A binder to this site has to cover exposed nonpolar side chains while accommodating the acids, bases and amides scattered among them, on a surface built from helix, strand and loop. The target is the quinol monooxygenase YgiN from Microbulbifer, and the binder is an antibody Fv. All structures and binding outcomes here come from computation, not measurement.

Target: MDGYTVSVVFEANNDQVEEMEEVVKDVYLPSIRESGMREYRWYRSRQNPNTFLLFMTWDSQAAFQAHVNTPHIQKAEADFVSKGILVKPAPESYWQYIKP

Starting Fv: VH: EVQLVESGGDLVKPGGSLKLSCAASGFTRPPIGESWVRQTPDKRLEWVATILNYDGKTYYPDSVKGRFTISRDNAKNTLYLQMSSLKSEDSAMYYCARFPFSFRELTRYWGQGTLVTVSA VL: DIVMTQSPSSLTVTAGEKVTMSCTSSQSSKKSKRHKGLLTWYQQKPGQPPKVLIYWVSYRASGVPDRFTGSGSGTDFTLTISSVQAEDLAVYYCQNFHKNPQTFGGGTKLELK

The predicted pose of the binder on its target:
Amino acid sequence: MDGYTVSVVFEANNDQVEEMEEVVKDVYLPSIRESGMREYRWYRSRQNPNTFLLFMTWDSQAAFQAHVNTPHIQKAEADFVSKGILVKPAPESYWQYIKP
Amino acid sequence: EVQLVESGGDLVKPGGSLKLSCAASGFTRPPIGESWVRQTPDKRLEWVATILNYDGKTYYPDSVKGRFTISRDNAKNTLYLQMSSLKSEDSAMYYCARFPFSFRELTRYWGQGTLVTVSA
Amino acid sequence: DIVMTQSPSSLTVTAGEKVTMSCTSSQSSKKSKRHKGLLTWYQQKPGQPPKVLIYWVSYRASGVPDRFTGSGSGTDFTLTISSVQAEDLAVYYCQNFHKNPQTFGGGTKLELK
Repeated sequence: MDGYTVSVVFEANNDQVEEMEEVVKDVYLPSIRESGMREYRWYRSRQNPNTFLLFMTWDSQAAFQAHVNTPHIQKAEADFVSKGILVKPAPESYWQYIKP
Repeated sequence: EVQLVESGGDLVKPGGSLKLSCAASGFTRPPIGESWVRQTPDKRLEWVATILNYDGKTYYPDSVKGRFTISRDNAKNTLYLQMSSLKSEDSAMYYCARFPFSFRELTRYWGQGTLVTVSA
Repeated sequence: DIVMTQSPSSLTVTAGEKVTMSCTSSQSSKKSKRHKGLLTWYQQKPGQPPKVLIYWVSYRASGVPDRFTGSGSGTDFTLTISSVQAEDLAVYYCQNFHKNPQTFGGGTKLELK
């Protein structure tokens, strides 16, 4: 199975980069311990230091849906709102593996 | 099909009490937060209460604080508003609404409303 | 508390006209800037609940025609309808979305001649 691959680009407000880093720290360990997790990687943009990429692969769409419903992800979403972390919406992008 | 259906609105006397319900169906996940919002006869919209799902914290404006209590039964997927010490200015159409704050799903949903009338 | 002021309170226009309505937040402090992008516009047609038109200042909700445009920053926000249609008869509300307090503007009623 190729898995279910999702990416999200987050653009943090200039004065909220530390808060974004705390969200990344808080969600990382709980997320990699979830059932059906294959890859869960955070990246920082080399061109824009306020931009973060989350790239993840799950065993299935159902495993991804379970991930988004966890308390640690729901808290992260609440923090995005209450602390004004993001500049704009961060919609999900979905990917299909290409085997060369 | 997603739906929010309010119920429990009624005619009550000043000082009375009433419990509103909002049944949710067709959603694939619990919301991050849910609110009650009321629309008074002059068509103004007023926020009344919010509950956050992950920690259960509740928030109220001063106009209803101490008189209204928001709560949620996750097993029944139902939101409640317990209202007491009702006043004539509490007369309104009461809507439940889910927050559009998920970075994955940026849509806010409203129910059809339930009418509360406070009159002698 | 933040007060959201909408103007005008009503508009009467002919179908096909361009309309602009405004929403102004009473607070221009740093705290208002921390909730950037949460300004929401709602459309409420007669006998219906409000529906989201525009979220995060300028992003159209799914199914909303491209004639609806939101813009603004800081304390001043606008909703523009580039060519009003008959089905756009409604009251339009803005909301600056804070957990406590959440505040709505008083609405702008759009009527057609």

Binder residues are marked HC (heavy chain) or LC (light chain), and unmarked residues are the target's. Numbering runs sequentially along each chain, without an antibody scheme. At the start, HC loops lie against the helical region from V68 to A78, HC F103 reaches F10 and F80, and LC aromatics gather around the loop residue P89. Each mutant is compared with the template, the best design so far.

We begin with HC T28I in CDR-H1, where the threonine only grazes N69. Predicted binding is essentially unchanged. The isoleucine brushes Q65 and N69, probably too lightly for its extra nonpolar surface to matter.

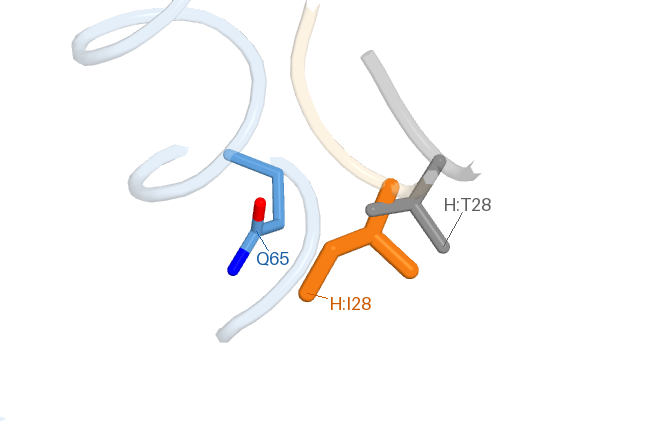
HC T28I near Q65, with the old side chain gray, the new one orange and target residues blue. Here and below, any dashes link polar atoms that lie close in one sampled model; only those that persist from model to model count as bonds in the text.

The next mutant combines HC R104S in CDR-H3 with LC H35L/G37K/L38F in CDR-L1. The arginine forms a salt bridge with E92, LC L38 skims V81, and the other two make no stable contact. This is a better predicted binder and becomes the template. The serine stays against E92 without the bridge, and HC R29 now pairs with that glutamate. LC K37 hydrogen-bonds to the L86 backbone, LC F38 rests on V81 and G84, and LC L35 lightly touches that stretch. LC R34 picks up D15 and Q16, and the HC T28 backbone bonds to Q65. Recruiting CDR-L1 plausibly explains the gain, though no change is isolated.

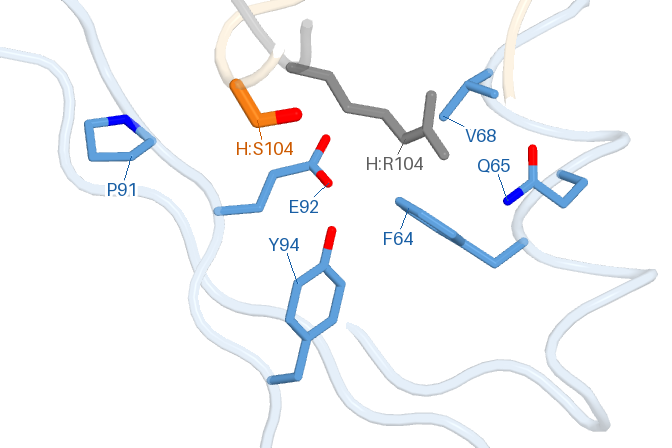
HC R104S with Q65, V68, P91, E92 and Y94.

LC Y59V alters a CDR-L2 tyrosine that lies on P89. The result is a poorer predicted binder. Valine still touches P89, while HC F103 gains a backbone hydrogen bond to A90 and HC T28 loses its bond to Q65. Aromatic faces stack well on proline, so a small branched side chain probably covers it less effectively.

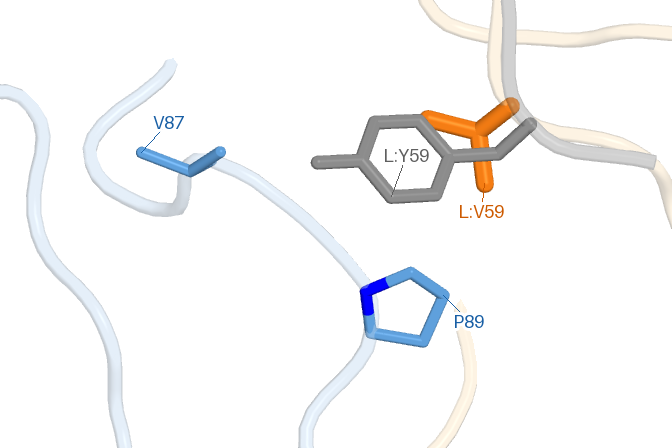
LC Y59V with V87 and P89, the old binder laid onto the new pose.

Now take HC T28Y/P30S/F101K with LC K37E. In the template, HC T28 bonds to Q65, HC P30 touches N69 and Q74, HC F101 lies on E77, and LC K37 bonds to L86. This mutant is a poorer predicted binder. The tyrosine rests on Q65, the serine's backbone bonds to N69, and HC K101 bonds to V68 and pairs with E77. However, LC E37 lets go, and LC R34 loses D15 and Q16. Glutamate cannot donate to a backbone carbonyl as lysine can, and the loosened CDR-L1 may outweigh the new salt bridge.

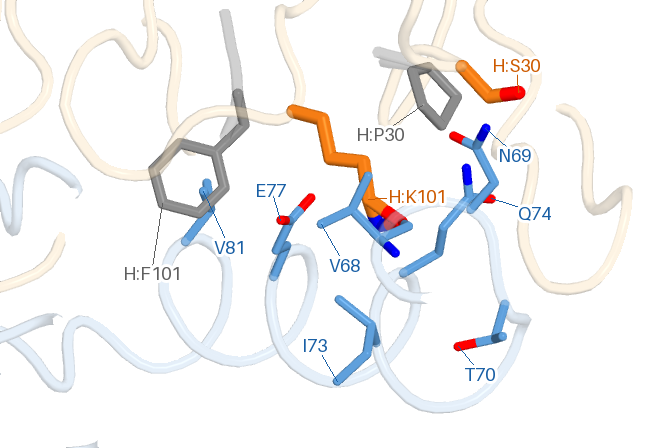
HC F101K/P30S with V68, N69, Q74 and E77.

HC R29K/P30K/P31A/I32L rewrites a run of CDR-H1 that touches V68, E92, N69, Q74, E77 and A78. In prediction it is neither a better nor a poorer binder. HC K29 switches the salt bridge to E77, HC K30 bonds to N69 through its backbone, the alanine grazes Q74, and the leucine keeps E77 and A78. The loop seems to trade contacts for comparable ones.

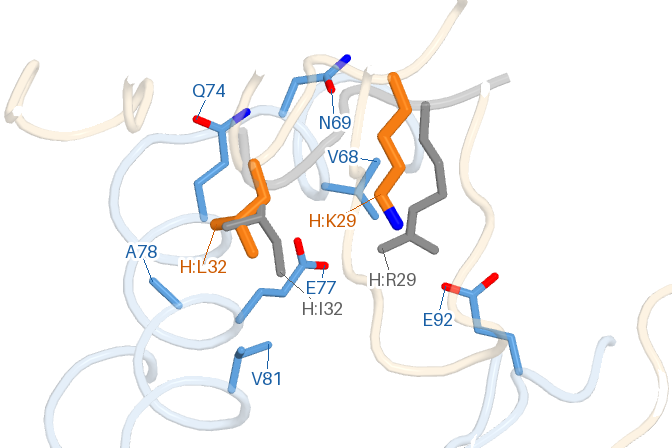
HC R29K/I32L with V68, E77, A78 and E92.

HC R29K/P30K returns alongside HC F99Y and LC F38L. The first pair replaces contacts with V68, E92, N69 and Q74; HC F99 has no lasting partner, and LC F38 covers V81 and G84. Predicted binding holds level. HC K29 retains E92, the HC T28 and HC K30 backbones bond to N69, and HC Y99 remains unengaged. LC L38 keeps only V81, so small gains and losses may cancel.

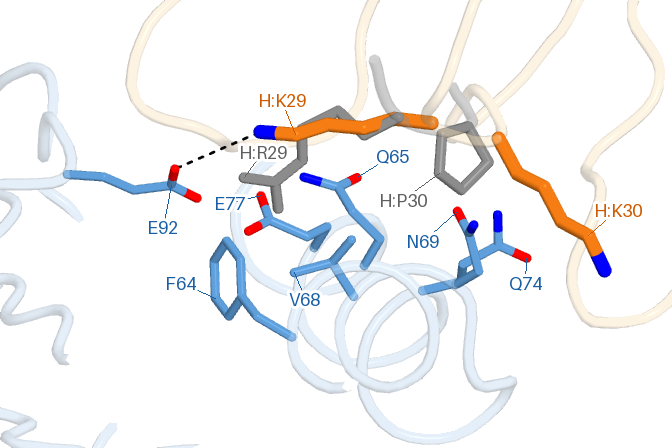
HC R29K/P30K with V68, N69, Q74 and E92.

Consider HC P31N/Y54L with LC W56I/Y59E. The proline barely reaches Q74, HC Y54 in CDR-H2 lies along Q74, K75 and A78, LC W56 spans L86 to P89, and LC Y59 covers P89. The mutant is a far poorer predicted binder. No reliable pose emerges, so its contacts cannot be read. Stripping broad aromatic surfaces from both chains is a likely cause, but the blame cannot be divided.

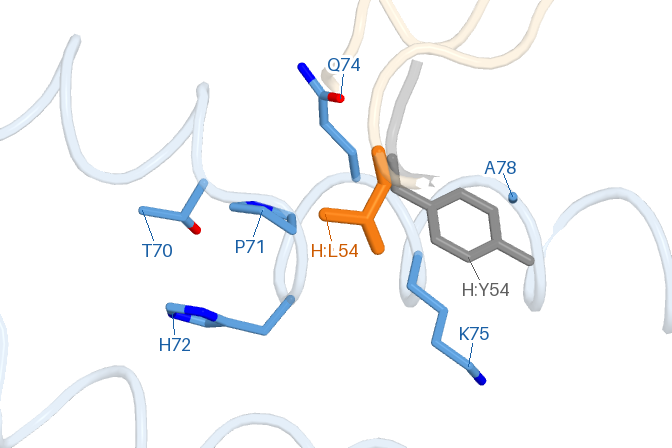
HC Y54L with Q74, K75 and A78, the mutant laid onto the template's pose.

In HC I32L with LC L35F, the isoleucine sits on E77 and A78, and the LC leucine skims V81 through G84. The two designs are comparable predicted binders. HC L32 adds V81 and LC F35 settles on S82, K83 and G84, but HC F103 loses A90, perhaps offsetting the extra packing.

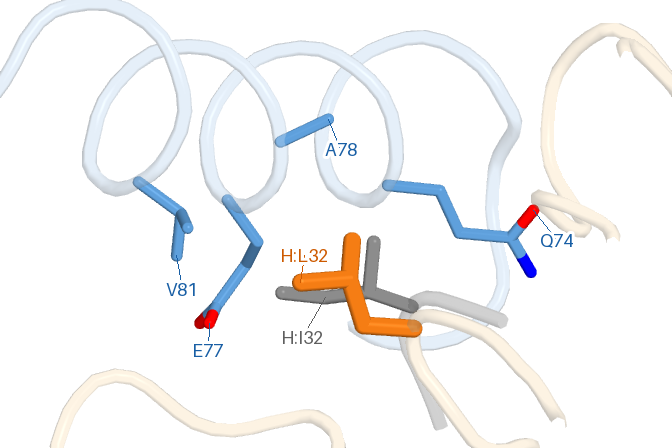
HC I32L with E77, A78 and V81.

HC F101Y/S104Y with LC F38W enlarges residues that touch E77, E92, and the V81 and G84 pair, respectively. Out comes a poorer predicted binder. HC Y101 moves to V81, HC Y104 stays on E92, and LC W38 loses G84; the HC T28 bond to Q65 also goes. The added bulk apparently shifts contacts without extending them.

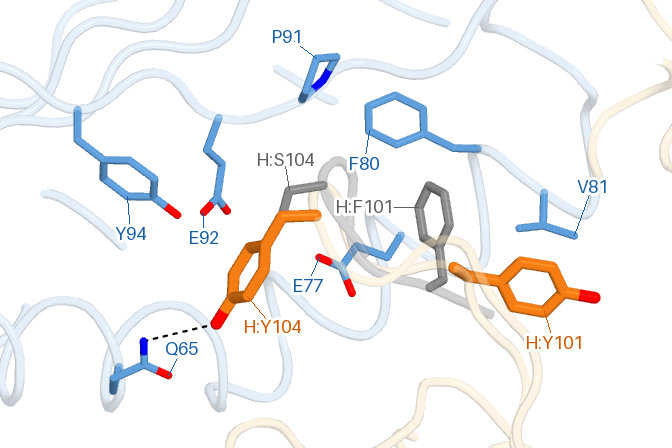
HC S104Y/F101Y with E77, V81, P91 and E92.

HC P30K/N53T replaces the proline on N69 and Q74 and a CDR-H2 asparagine that now barely meets Q74. It gives a better predicted binder, and both changes are kept. The HC K30 and HC T28 backbones bond to N69, the threonine grazes Q74, and LC Y55 rests on P89. Removing proline frees a backbone NH, which may help. Still, HC P30K brought no net gain in earlier combinations, so it cannot take sole credit.

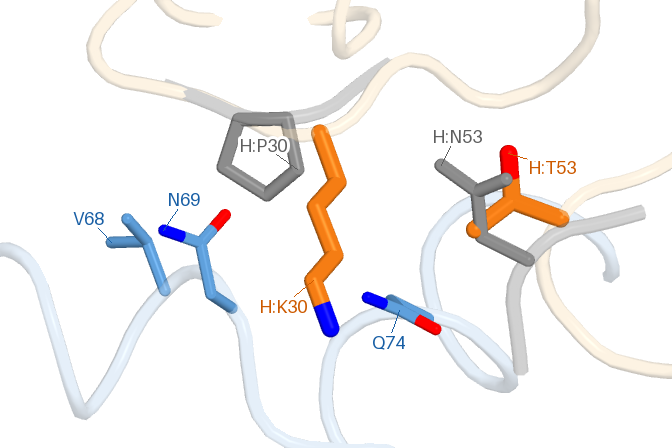
HC P30K/N53T with V68, N69 and Q74.

Next is HC R29T/Y54L with LC H98L. The arginine touches V68 and pairs with E92, the tyrosine covers Q74 and K75, and the CDR-L3 histidine brushes V81 and S82. As a predicted binder, this is much poorer. Threonine keeps only V68, HC L54 keeps only K75, and LC L98 loses contact. The missing charge pair and the missing ring are both plausible causes.

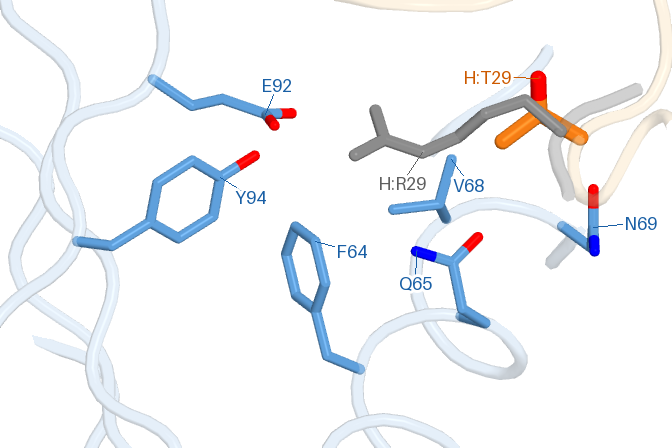
HC R29T with V68, N69 and E92.

HC F103Y adds a hydroxyl to a ring that, in this template, touches F80 and A90. The prediction shows no clear difference. Tyrosine also contacts F10 and E77, suggesting that this hollow accepts either aromatic.

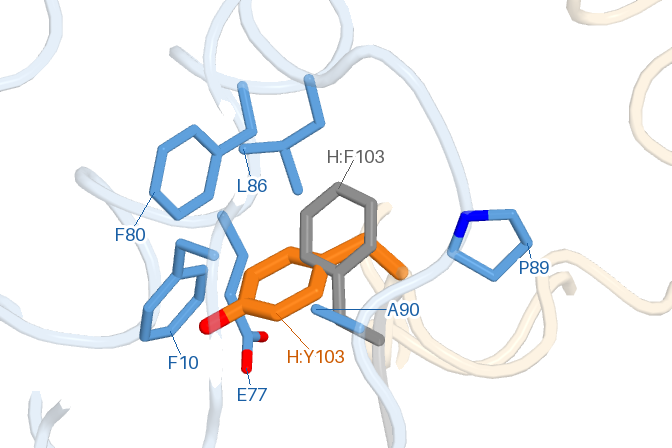
HC F103Y with F10, E77, F80 and A90.

HC I32W/T53L/Y54K changes residues facing E77, Q74 and K75. A poorer predicted binder results. Tryptophan shifts to V81, and neither HC L53 nor HC K54 holds the target. Lysine beside K75 may be repelled, and it lacks tyrosine's flat face for lying along the helix.

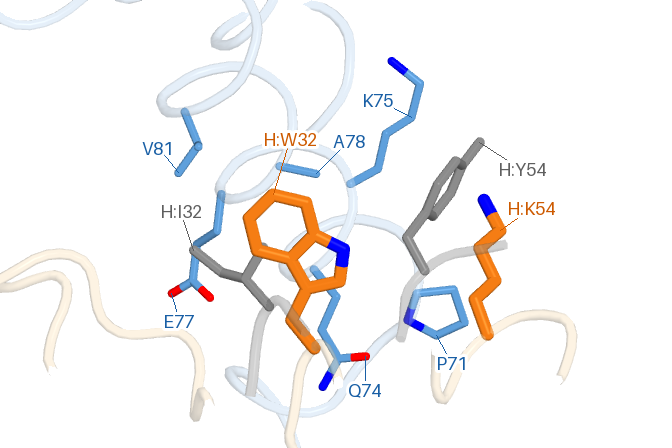
HC I32W/Y54K with Q74, K75, E77 and V81.

HC R29K/K30P/T53N with LC H98R alters the contacts with V68, E92, N69 and Q74, and the light touch on V81 and S82. This is a markedly poorer predicted binder. HC K29 keeps its salt bridge and HC N53 bonds to Q74, but the backbone bonds to N69 disappear and LC R98 finds no partner. Undoing the previous gain probably contributes, although the contacts do not explain so large a drop.

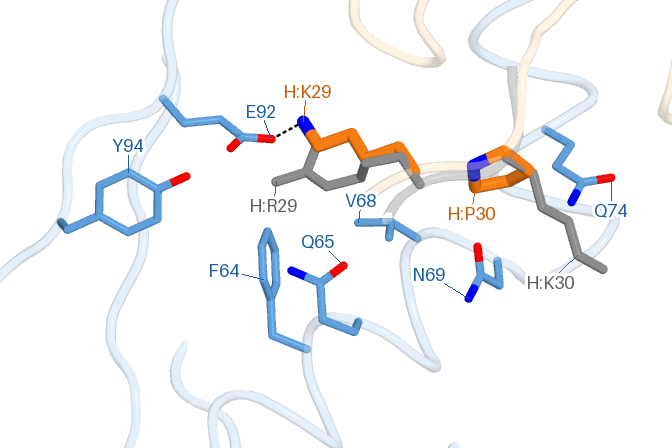
HC R29K/K30P with V68, N69, Q74 and E92.

LC H98R appears again with HC I32V/F101T/F103Y, whose original residues touch E77, F80 and A90. The mutant is on a par with the template in predicted binding. Valine touches E77 and A78, threonine only grazes E77, and tyrosine adds V8, F10 and E77, possibly compensating. LC R98 is again unengaged, so it need not be harmful by itself.

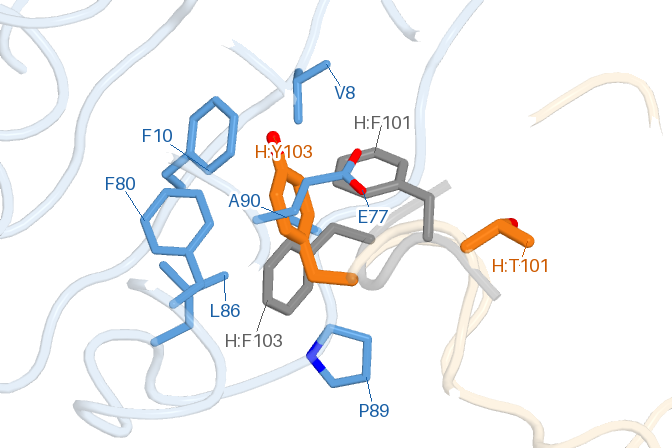
HC F103Y/F101T with V8, F10, E77, F80 and A90.

HC I32L/R108T with LC K36N changes the isoleucine on E77 and two basic residues with no persistent target contact. This better predicted binder takes over as the template. Leucine lies on A78 and V81, a good nonpolar match, while the other two stay clear. Because HC I32L appeared in level mutants before, reduced positive charge or altered loop shape may contribute; the contacts cannot decide.

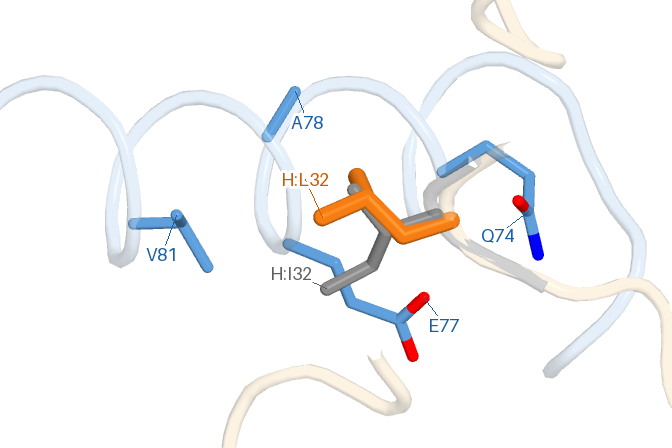
HC I32L with E77, A78 and V81.

LC K99L replaces a CDR-L3 lysine that makes no stable contact. The mutant is a better predicted binder and is adopted. Leucine rests on V81, and HC F101 regains E77. This change stands alone, and its benefit likely comes from covering an exposed valine with an uncharged, nonpolar side chain.

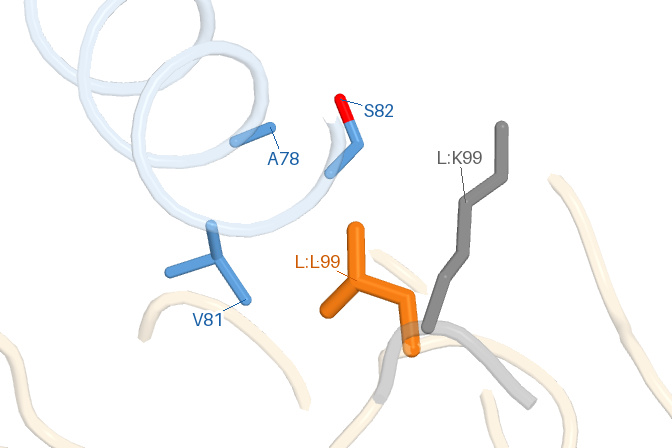
LC K99L with A78, V81 and S82.

The best design thus carries HC P30K/I32L/N53T/R104S/R108T and LC H35L/K36N/G37K/L38F/K99L. It is a far better predicted binder than the start, with a confidently modelled interface.

Final Fv: VH: EVQLVESGGDLVKPGGSLKLSCAASGFTRKPLGESWVRQTPDKRLEWVATILTYDGKTYYPDSVKGRFTISRDNAKNTLYLQMSSLKSEDSAMYYCARFPFSFSELTTYWGQGTLVTVSA VL: DIVMTQSPSSLTVTAGEKVTMSCTSSQSSKKSKRLNKFLTWYQQKPGQPPKVLIYWVSYRASGVPDRFTGSGSGTDFTLTISSVQAEDLAVYYCQNFHLNPQTFGGGTKLELK

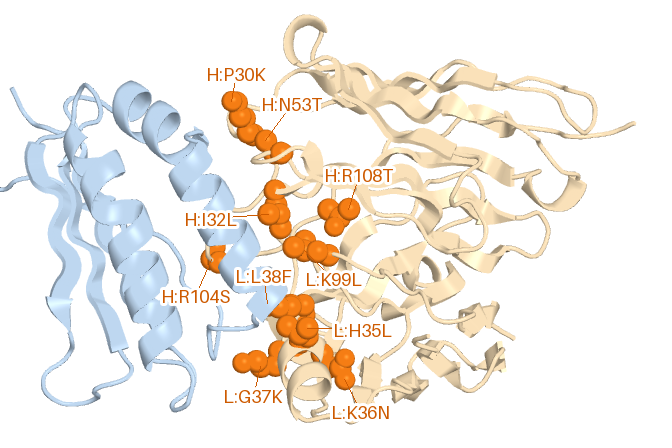
The final complex, with the target pale blue, the binder pale orange and changed side chains as orange spheres.

The predictions favor nonpolar cover for V81, supplied by HC L32, LC F38 and LC L99. They favor aromatics at HC 103 against F10 and F80, at HC 54 along Q74, K75 and A78, and at LC 56 and LC 59 around P89. Among polar contacts, they favor a basic HC 29 near E92, a non-proline HC 30 whose backbone bonds to N69, and basic LC 34 and LC 37 facing D15, Q16 and the L86 backbone. They argue against shrinking the rings at HC 54 and LC 59, placing an acid at LC 37, or adding bulk at HC 32, HC 104 and LC 38, although only the LC 59 warning rests on an isolated change.